# Mutating a minibinder against a Pyrobaculum ASCH domain

A tyrosine on a β-strand marks this site on an ASCH domain-containing protein from Pyrobaculum, with arginine-rich helices on either side. The binder is a 72-residue miniprotein. All structures and outcomes here are computed, so even a believable effect on binding remains an unmeasured prediction.

Target sequence: MLSPKYVRLLFRGEKKSTVRPGLLRVADRVYIHSRGKIVAIAEVEQVSYKRLSELTDEDAILDGFKSREELIEYLRRRYPGIKDSAIVTIIRFKNIERTDMPEDLQYGGLTPVEIATLALNKLKLSNREQQILKAVVETGSIRKAALKLFGTVEKRGVIRRVLRRAAIALFKEDVKSG

Starting binder: EEEEFLLALLEIIDENYDDDDDYIITLFYDEDGNLLAQVEPADYDDDDDDDENGRREFRLYREDGRYFYRRI

Folding the sequences together gives this model.
């Protein structure tokens, strides 16, 4: 059984804060990204600052840990070299909302191949965009297209960016032509 | 617009990270008031190869209703 995930703890209300090394002028939002989409927005309620050594059990419980010792041990593993005197920023969330990305950012309910096919038929595309989308159509998947185009799956993000932009353009064309 | 902002956040992940993990994106300001995004994996690994899975920071720029980024 794996340890509880950060995101799961947030959604259950078991984690209501996070601790970051350094003195950070935090803005009013934190975003959670999972598997190619923004899945949550957490609104910042309070920002406070402590030395690492000053963290309390209460700080740890808010952050989803059982004790200050557990939290500090985690921070030392996560951020090697952090000193007891180091300033950390404590970010407390007041509201965590699951978000649905707009449909056009998620390919509009279509597969990558379906988006690529429509875009090649309907949109003005650069030569590079056409090359990428043709590879998606020819290979049947983003993973295979990345291997064909770049020799590695690590550049799937390049392909997803083209697909997202194409999906947005296609939905704008649907509204316009409707 | 909000959609262009979200696209910039997605592009940061798409271009700089493996999307097999979950990421936390914290927005903050530097001394000059520039908007920055600090991105790091949401879950810690028991094995810490720091720089490959580690925290990175990006400056966000708004121009003509679009957002762009630059790693810092």
């Amino acid at each position: 059984m794996l340890s509880p995930k950060y995101v799961r703890l947030l959604f259950r209300g078991e984690k209501k804060s996070t601790v970051r090394p350094g003195l950070l002028r935090v803005a009013d939002r934190v975003y959670i990204h999972s598997r190619g989409k923004i899945v949550a927005i957490a609104e910042v309620e309070q920002v406070s600052y402590k030395r690492l050594s000053e963290l309390t059990d209460e700080d740890a419980i808010l952050d989803g840990f059982k004790s200050r010792e557990e939290l500090i041990e985690y921070l030392r593993r996560r951020y090697p070299g952090i000193k007891d005197s180091a300033i950390v920023t404590i970010i407390r969330f007041k509201n965590i909302e699951r978000t649905d990305m707009p449909e056009d950012l998620q390919y509009g309910g279509l597969t990558p191949v379906e988006i690529a096919t429509l875009a090649l038929n309907k949109l003005k595309l650069s030569n590079r965009e056409q090359q990428i989308l043709k590879a998606v159509v020819e290979t049947g998947s983003i993973r295979k297209a990345a291997l064909k185009l770049f020799g590695t799956v690590e550049k799937r993000g390049v392909i997803r960016r083209v697909l997202r932009r194409a999906a947005i353009a296609l939905f704008k064309e649907d509204v316009k032509s409707g | 617009e909000e959609e262009e902002f979200l696209l910039a956040l997605l592009e940061i992940i798409d271009e700089n990270y493996d999307d097999d993990d979950d990421y936390i994106i914290t927005l903050f300001y530097d001394e000059d008031g520039n908007l920055l995004a600090q991105v790091e994996p949401a879950d810690y690994d028991d094995d810490d190869d720091d720089d490959e899975n580690g925290r990175r920071e990006f400056r966000l720029y708004r121009e003509d209703g679009r957002y762009f980024y630059r790693r810092i």

Each design mutates the reference, the best binder so far. Residues belong to the binder unless marked as the target's.

## Design 1: L27P

L27P is expected to hurt. Like leucine, proline on the first strand touches target Y31 and keeps a backbone hydrogen bond with target A27. However, the binder shifts, and the side chains of Y23, I24 and I25 lose target H33, Y6 and Y31, respectively. The cost may lie in this looser fit along the strand.

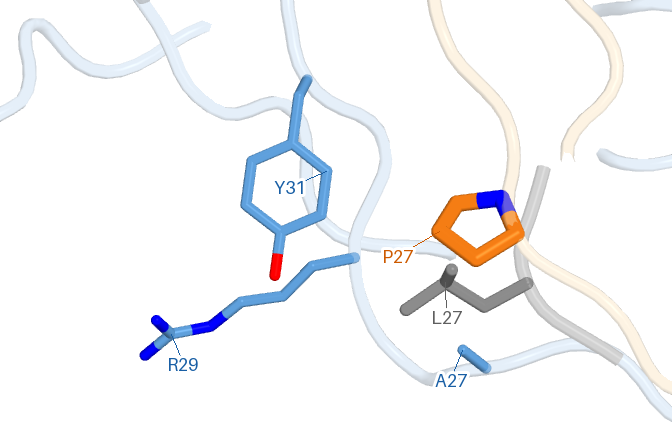
L27P beside target A27, R29 and Y31, with the old side chain gray, the new one orange and target residues blue. Dashes in these pictures mark polar contacts in a single prediction; the text follows the consensus of the predictions, so the two can differ.

## Design 2: L7Y/T26F/Y44R

L7Y/T26F/Y44R ranks far lower. In the reference, helix residue L7 touches target I168, strand residue T26 hydrogen-bonds to target R20, and loop residue Y44 lies against target Y74, R77 and R78. The mutant has no reliable placement. Added bulk or a positive charge near arginines could be responsible, but the effects cannot be separated.

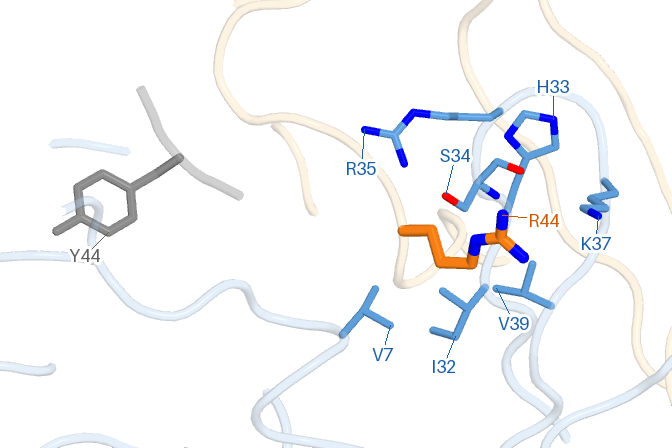
Y44R laid onto the reference pose, with target V7, I32, H33, S34, R35, K37 and V39.

## Design 3: I25L/E31Q/A42E

I25L/E31Q/A42E is predicted to diminish binding. L25 preserves the backbone pairing and side-chain contact with target Y31, while Q31 gives up a marginal loop contact with target R25. Where A42 touches only target Y6, glutamate also reaches target K5 and V7. Its neighbors may pay for this: P41 and D43 lose hydrogen bonds, and Y44 leaves target Y74.

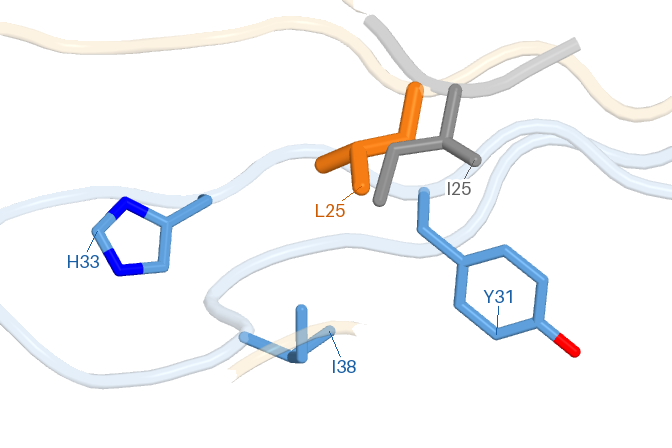
I25L with target Y31, H33 and I38.

## Design 4: L7F/L9W/R55F

A much lower rank follows L7F/L9W/R55F. The original helix leucines rest against target I168 and Y31, and loop residue R55 just grazes target P21 and Y79. With aromatics at these positions, the model cannot place the binder confidently. Crowding under the helix is a plausible but unproven cause.

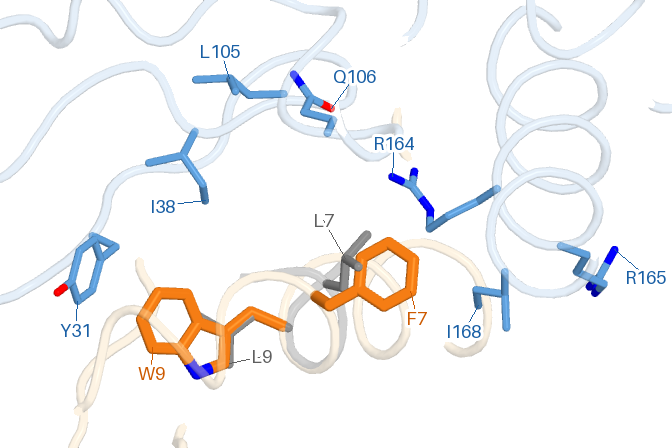
L7F and L9W with target Y31, I38, L105, Q106, R164, R165 and I168.

## Design 5: I24V

I24V is expected to hurt badly. From the first strand, isoleucine reaches target Y6, R20 and I32. Valine, one carbon shorter, retains only target I32. Both are β-branched and suit a strand, so the loss probably comes from leaving this pocket underfilled.

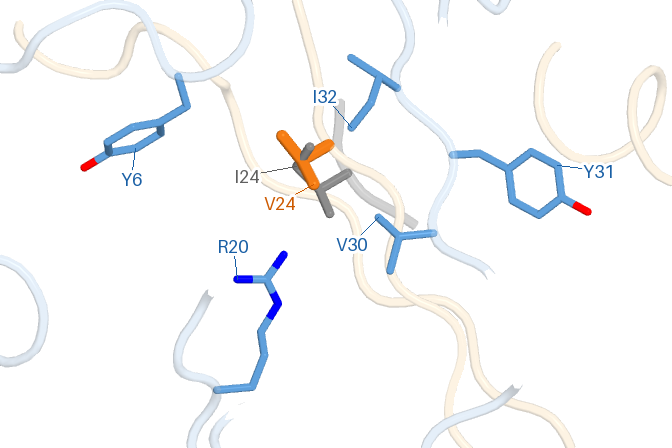
I24V with target Y6, R20, V30, Y31 and I32.

## Design 6: L10F

Predicted binding diminishes sharply with L10F. The helix leucine nestles among target K37, I38 and R164, where the long basic side chains offer hydrocarbon surface. Phenylalanine yields no trustworthy complex, suggesting that a rigid ring does not fit this space.

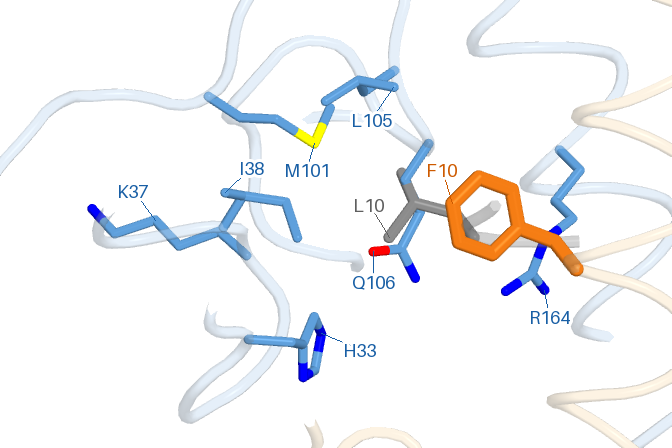
L10F with target H33, K37, I38, M101, L105, Q106 and R164.

## Design 7: L27V

L27V ranks well below the reference. Valine still touches target Y31, but its backbone pairs with target D28 and R29 instead of target A27. I25 loses its side-chain contact with target Y31, and D43 its hydrogen bond to target Y6. The altered pairing may strain the strand in ways that new contacts from L6 and D21 cannot offset.

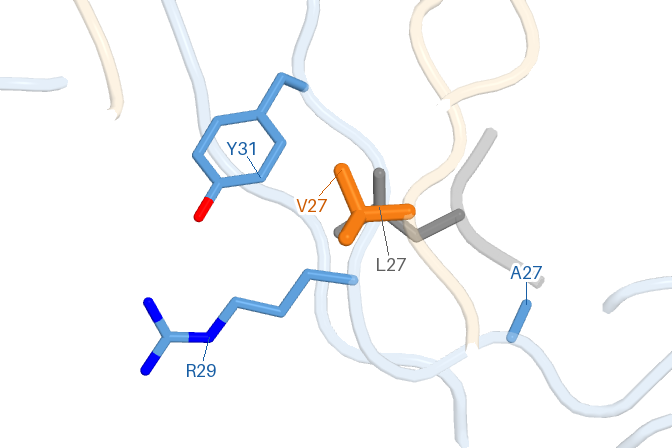
L27V with target A27, R29 and Y31.

## Design 8: L10Q/I13N/D19Y

L10Q/I13N/D19Y is predicted to diminish binding greatly. Q10 trades leucine's pocket for a hydrogen bond to the backbone of target G36, and N13 adds a hydrogen bond to the existing contact with target H33. In the following loop, Y19 replaces salt bridges to target R156 and R160 with packing against target G36, P112, I142 and R160. E11 also loses target R165. Making the helix face polar is a likely cost, though no mutation is isolated.

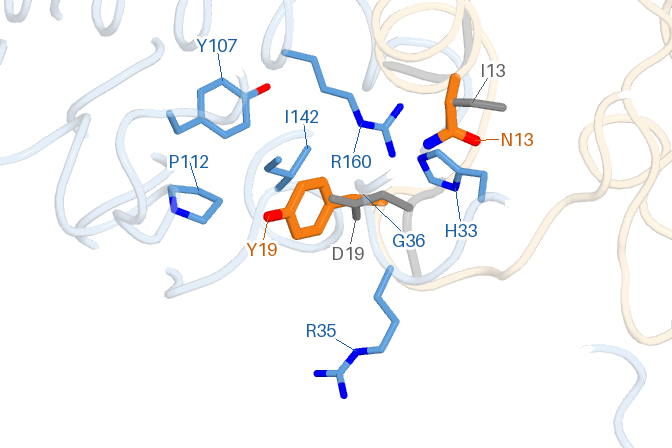
D19Y and I13N, with the old binder laid onto the new pose, near target H33, R35, G36, Y107, P112, I142 and R160.

## Design 9: L7M/A42N/D43V

L7M/A42N/D43V is expected to hurt considerably. Methionine keeps the contact with target I168. N42 takes over from D43 in touching target K5 and hydrogen-bonding to the backbone of target Y6, leaving V43 to brush target S3 and P4. The binder shifts, and packing of I25 against target Y31 and E40 against target R20 disappears. This wider disturbance may outweigh the local substitution of partners.

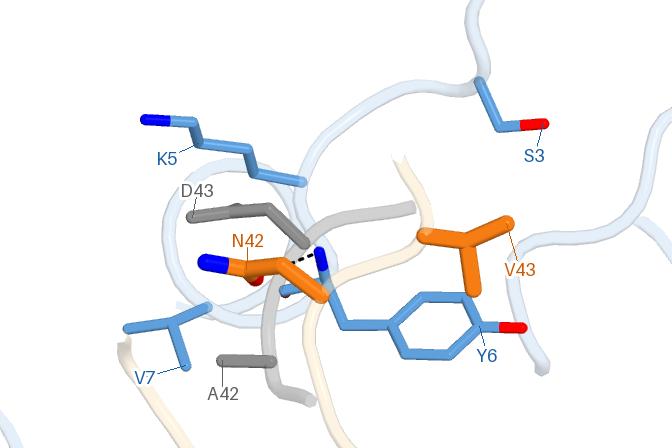
A42N and D43V, with the old binder laid onto the new pose, near target S3, K5, Y6 and V7.

## Design 10: D19T

D19T is predicted to boost binding and becomes the reference. The loop gives up salt bridges to target R156 and R160 but forms a backbone hydrogen bond with target G36. D21 gains a hydrogen bond to target H33, and E3 reaches target L105. Exposed salt bridges often contribute little, so a better-seated loop may be worth more than this charge.

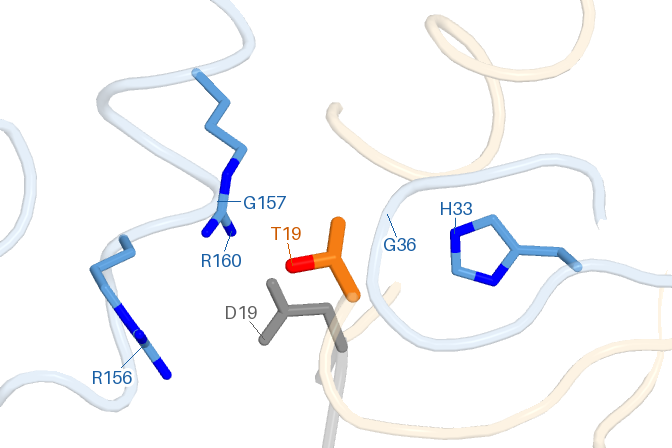
D19T with target H33, G36, R156, G157 and R160.

## Design 11: D22A

With D22A, the rank drops steeply. At the start of the first strand, aspartate touches target V7 and hydrogen-bonds to target S34. Alanine touches target P4 and S34 but cannot make that bond, and L6 loses target I38. The carboxylate probably anchors this end of the strand.

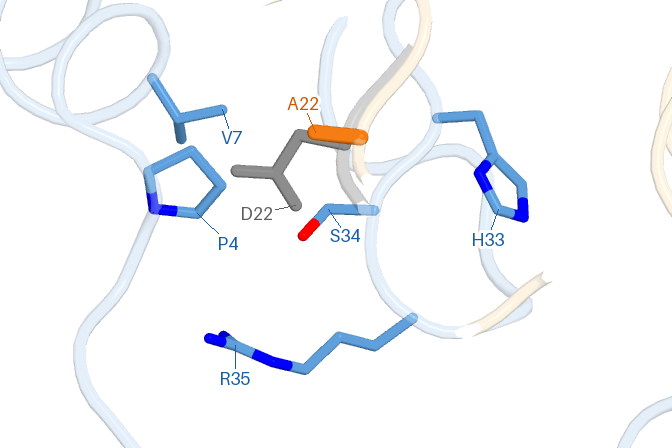
D22A with target P4, V7, H33, S34 and R35.

## Design 12: E11Q

E11Q leaves predicted binding about the same, and the reference stays. The helix loses a salt bridge to target R165, while glutamine touches target I168 and D20 pairs with target R160. Either the original bridge matters little or the new contacts compensate.

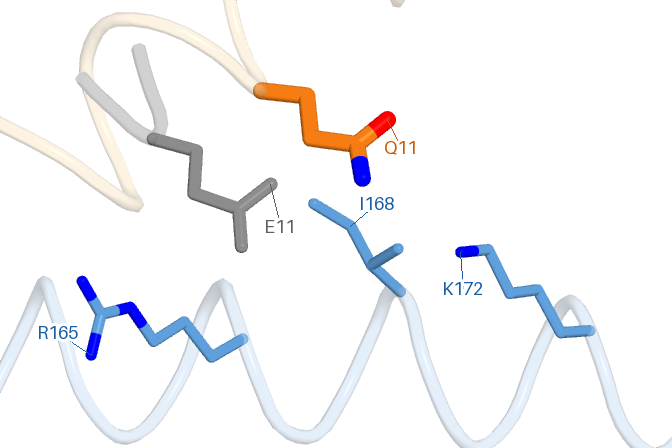
E11Q with target R165, I168 and K172.

## Design 13: E3N/F5Y/Y29D

E3N/F5Y/Y29D ranks much lower. In the helix, N3 leaves target L105 and only skims target M101, while Y5 loses phenylalanine's contact with target Y31. On the strand, D29 still hydrogen-bonds to target R25 but lacks tyrosine's packing against target R25 and A27. Lost aromatic contact is a reasonable explanation, though the blame cannot be divided.

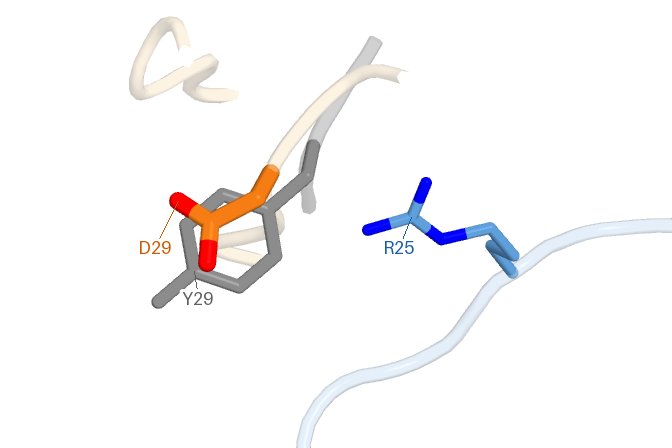
Y29D, with the old binder laid onto the new pose, beside target R25.

## Design 14: T26F

T26F is expected to hurt severely. In the current reference, threonine sits against target V26 and V30, and with phenylalanine no dependable binding mode emerges. The ring is probably too large for this spot. It may therefore have been enough to undo design 2.

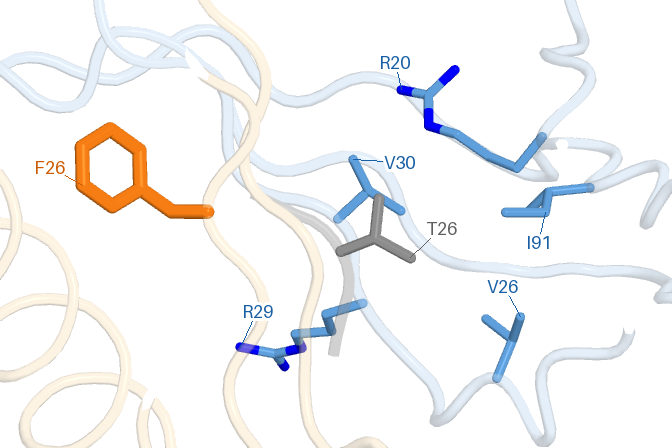
T26F laid onto the reference pose, with target R20, V26, R29, V30 and I91.

## Design 15: D21G/L27P/F28H

D21G/L27P/F28H ranks higher and is carried forward. G21 loses a hydrogen bond to target H33 and only lightly meets the target. P27 keeps target A27 and Y31 but drops a backbone bond to target R29, and H28 touches target L24 as phenylalanine does. Elsewhere, E15 gains a salt bridge to target R161 and T19 a hydrogen bond to target R160.

Glycine's flexibility may let the loop settle, but the contacts do not single out a cause. Since L27P ranks lower in design 1, its effect may depend on the accompanying residues.

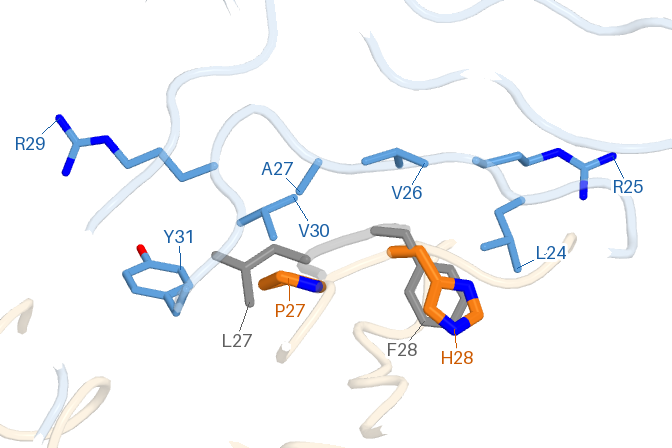
L27P and F28H with target L24, R25, V26, A27, R29, V30 and Y31.

## Design 16: E1D/E15D/I24V

A large loss of binding is predicted for E1D/E15D/I24V. Position 1 has no lasting target contact before or after. The shorter D15 loses the helix's salt bridges to target R161 and R165. The binder adopts a different pose, with V24 leaving target Y6 and I32 to graze target P21, I82 and A86. Design 5 suggests that I24V could account for much of the loss.

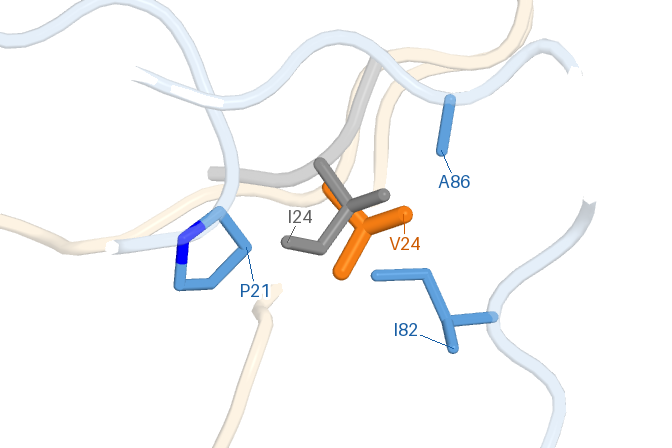
I24V, with the old binder laid onto the new pose, near target P21, I82 and A86.

## What the target wants

The best binder is design 15, which carries D19T/D21G/L27P/F28H. It ranks far higher than the start and has a confidently modelled interface.

Final binder: EEEEFLLALLEIIDENYDTDGDYIITPHYDEDGNLLAQVEPADYDDDDDDDENGRREFRLYREDGRYFYRRI

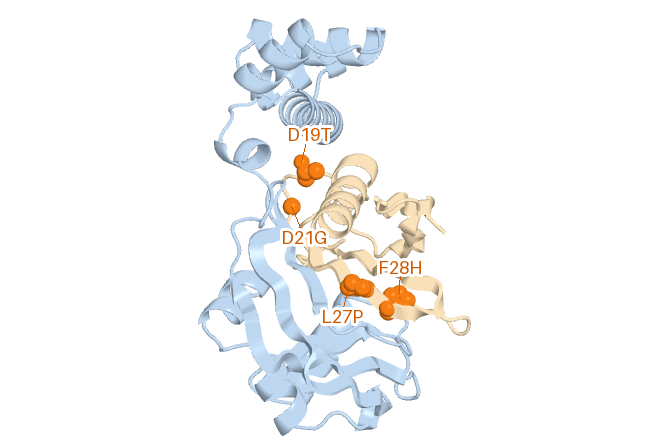
The final complex, with the target pale blue, the binder pale orange and side chains that differ from the start as orange spheres.

The predictions favor a strand, residues 23 to 29, whose backbone pairs with target H33, Y31, A27 and R25. Along it, they favor a hydrogen-bonding aspartate at 22, isoleucine's full reach at 24 and a compact threonine at 26. Proline at 27 is favored only in combination with other mutations.

On the helix, the models keep hydrophobic F5, L6 and L9 around target Y31, L7 against target I168, and leucine at 10 beside target I38. D14 and E15 meet the target's arginines, while the charge at 11 appears dispensable and threonine is preferred to aspartate at 19. At the other end, E40 pairs with target R20, and Y44 lies against target Y74, R77 and R78, although neither is tested alone.

The predictions argue against phenylalanine at 10 or 26, valine at 24 or 27, and alanine at 22. They also caution against gaining local contacts at the expense of the strand's fit.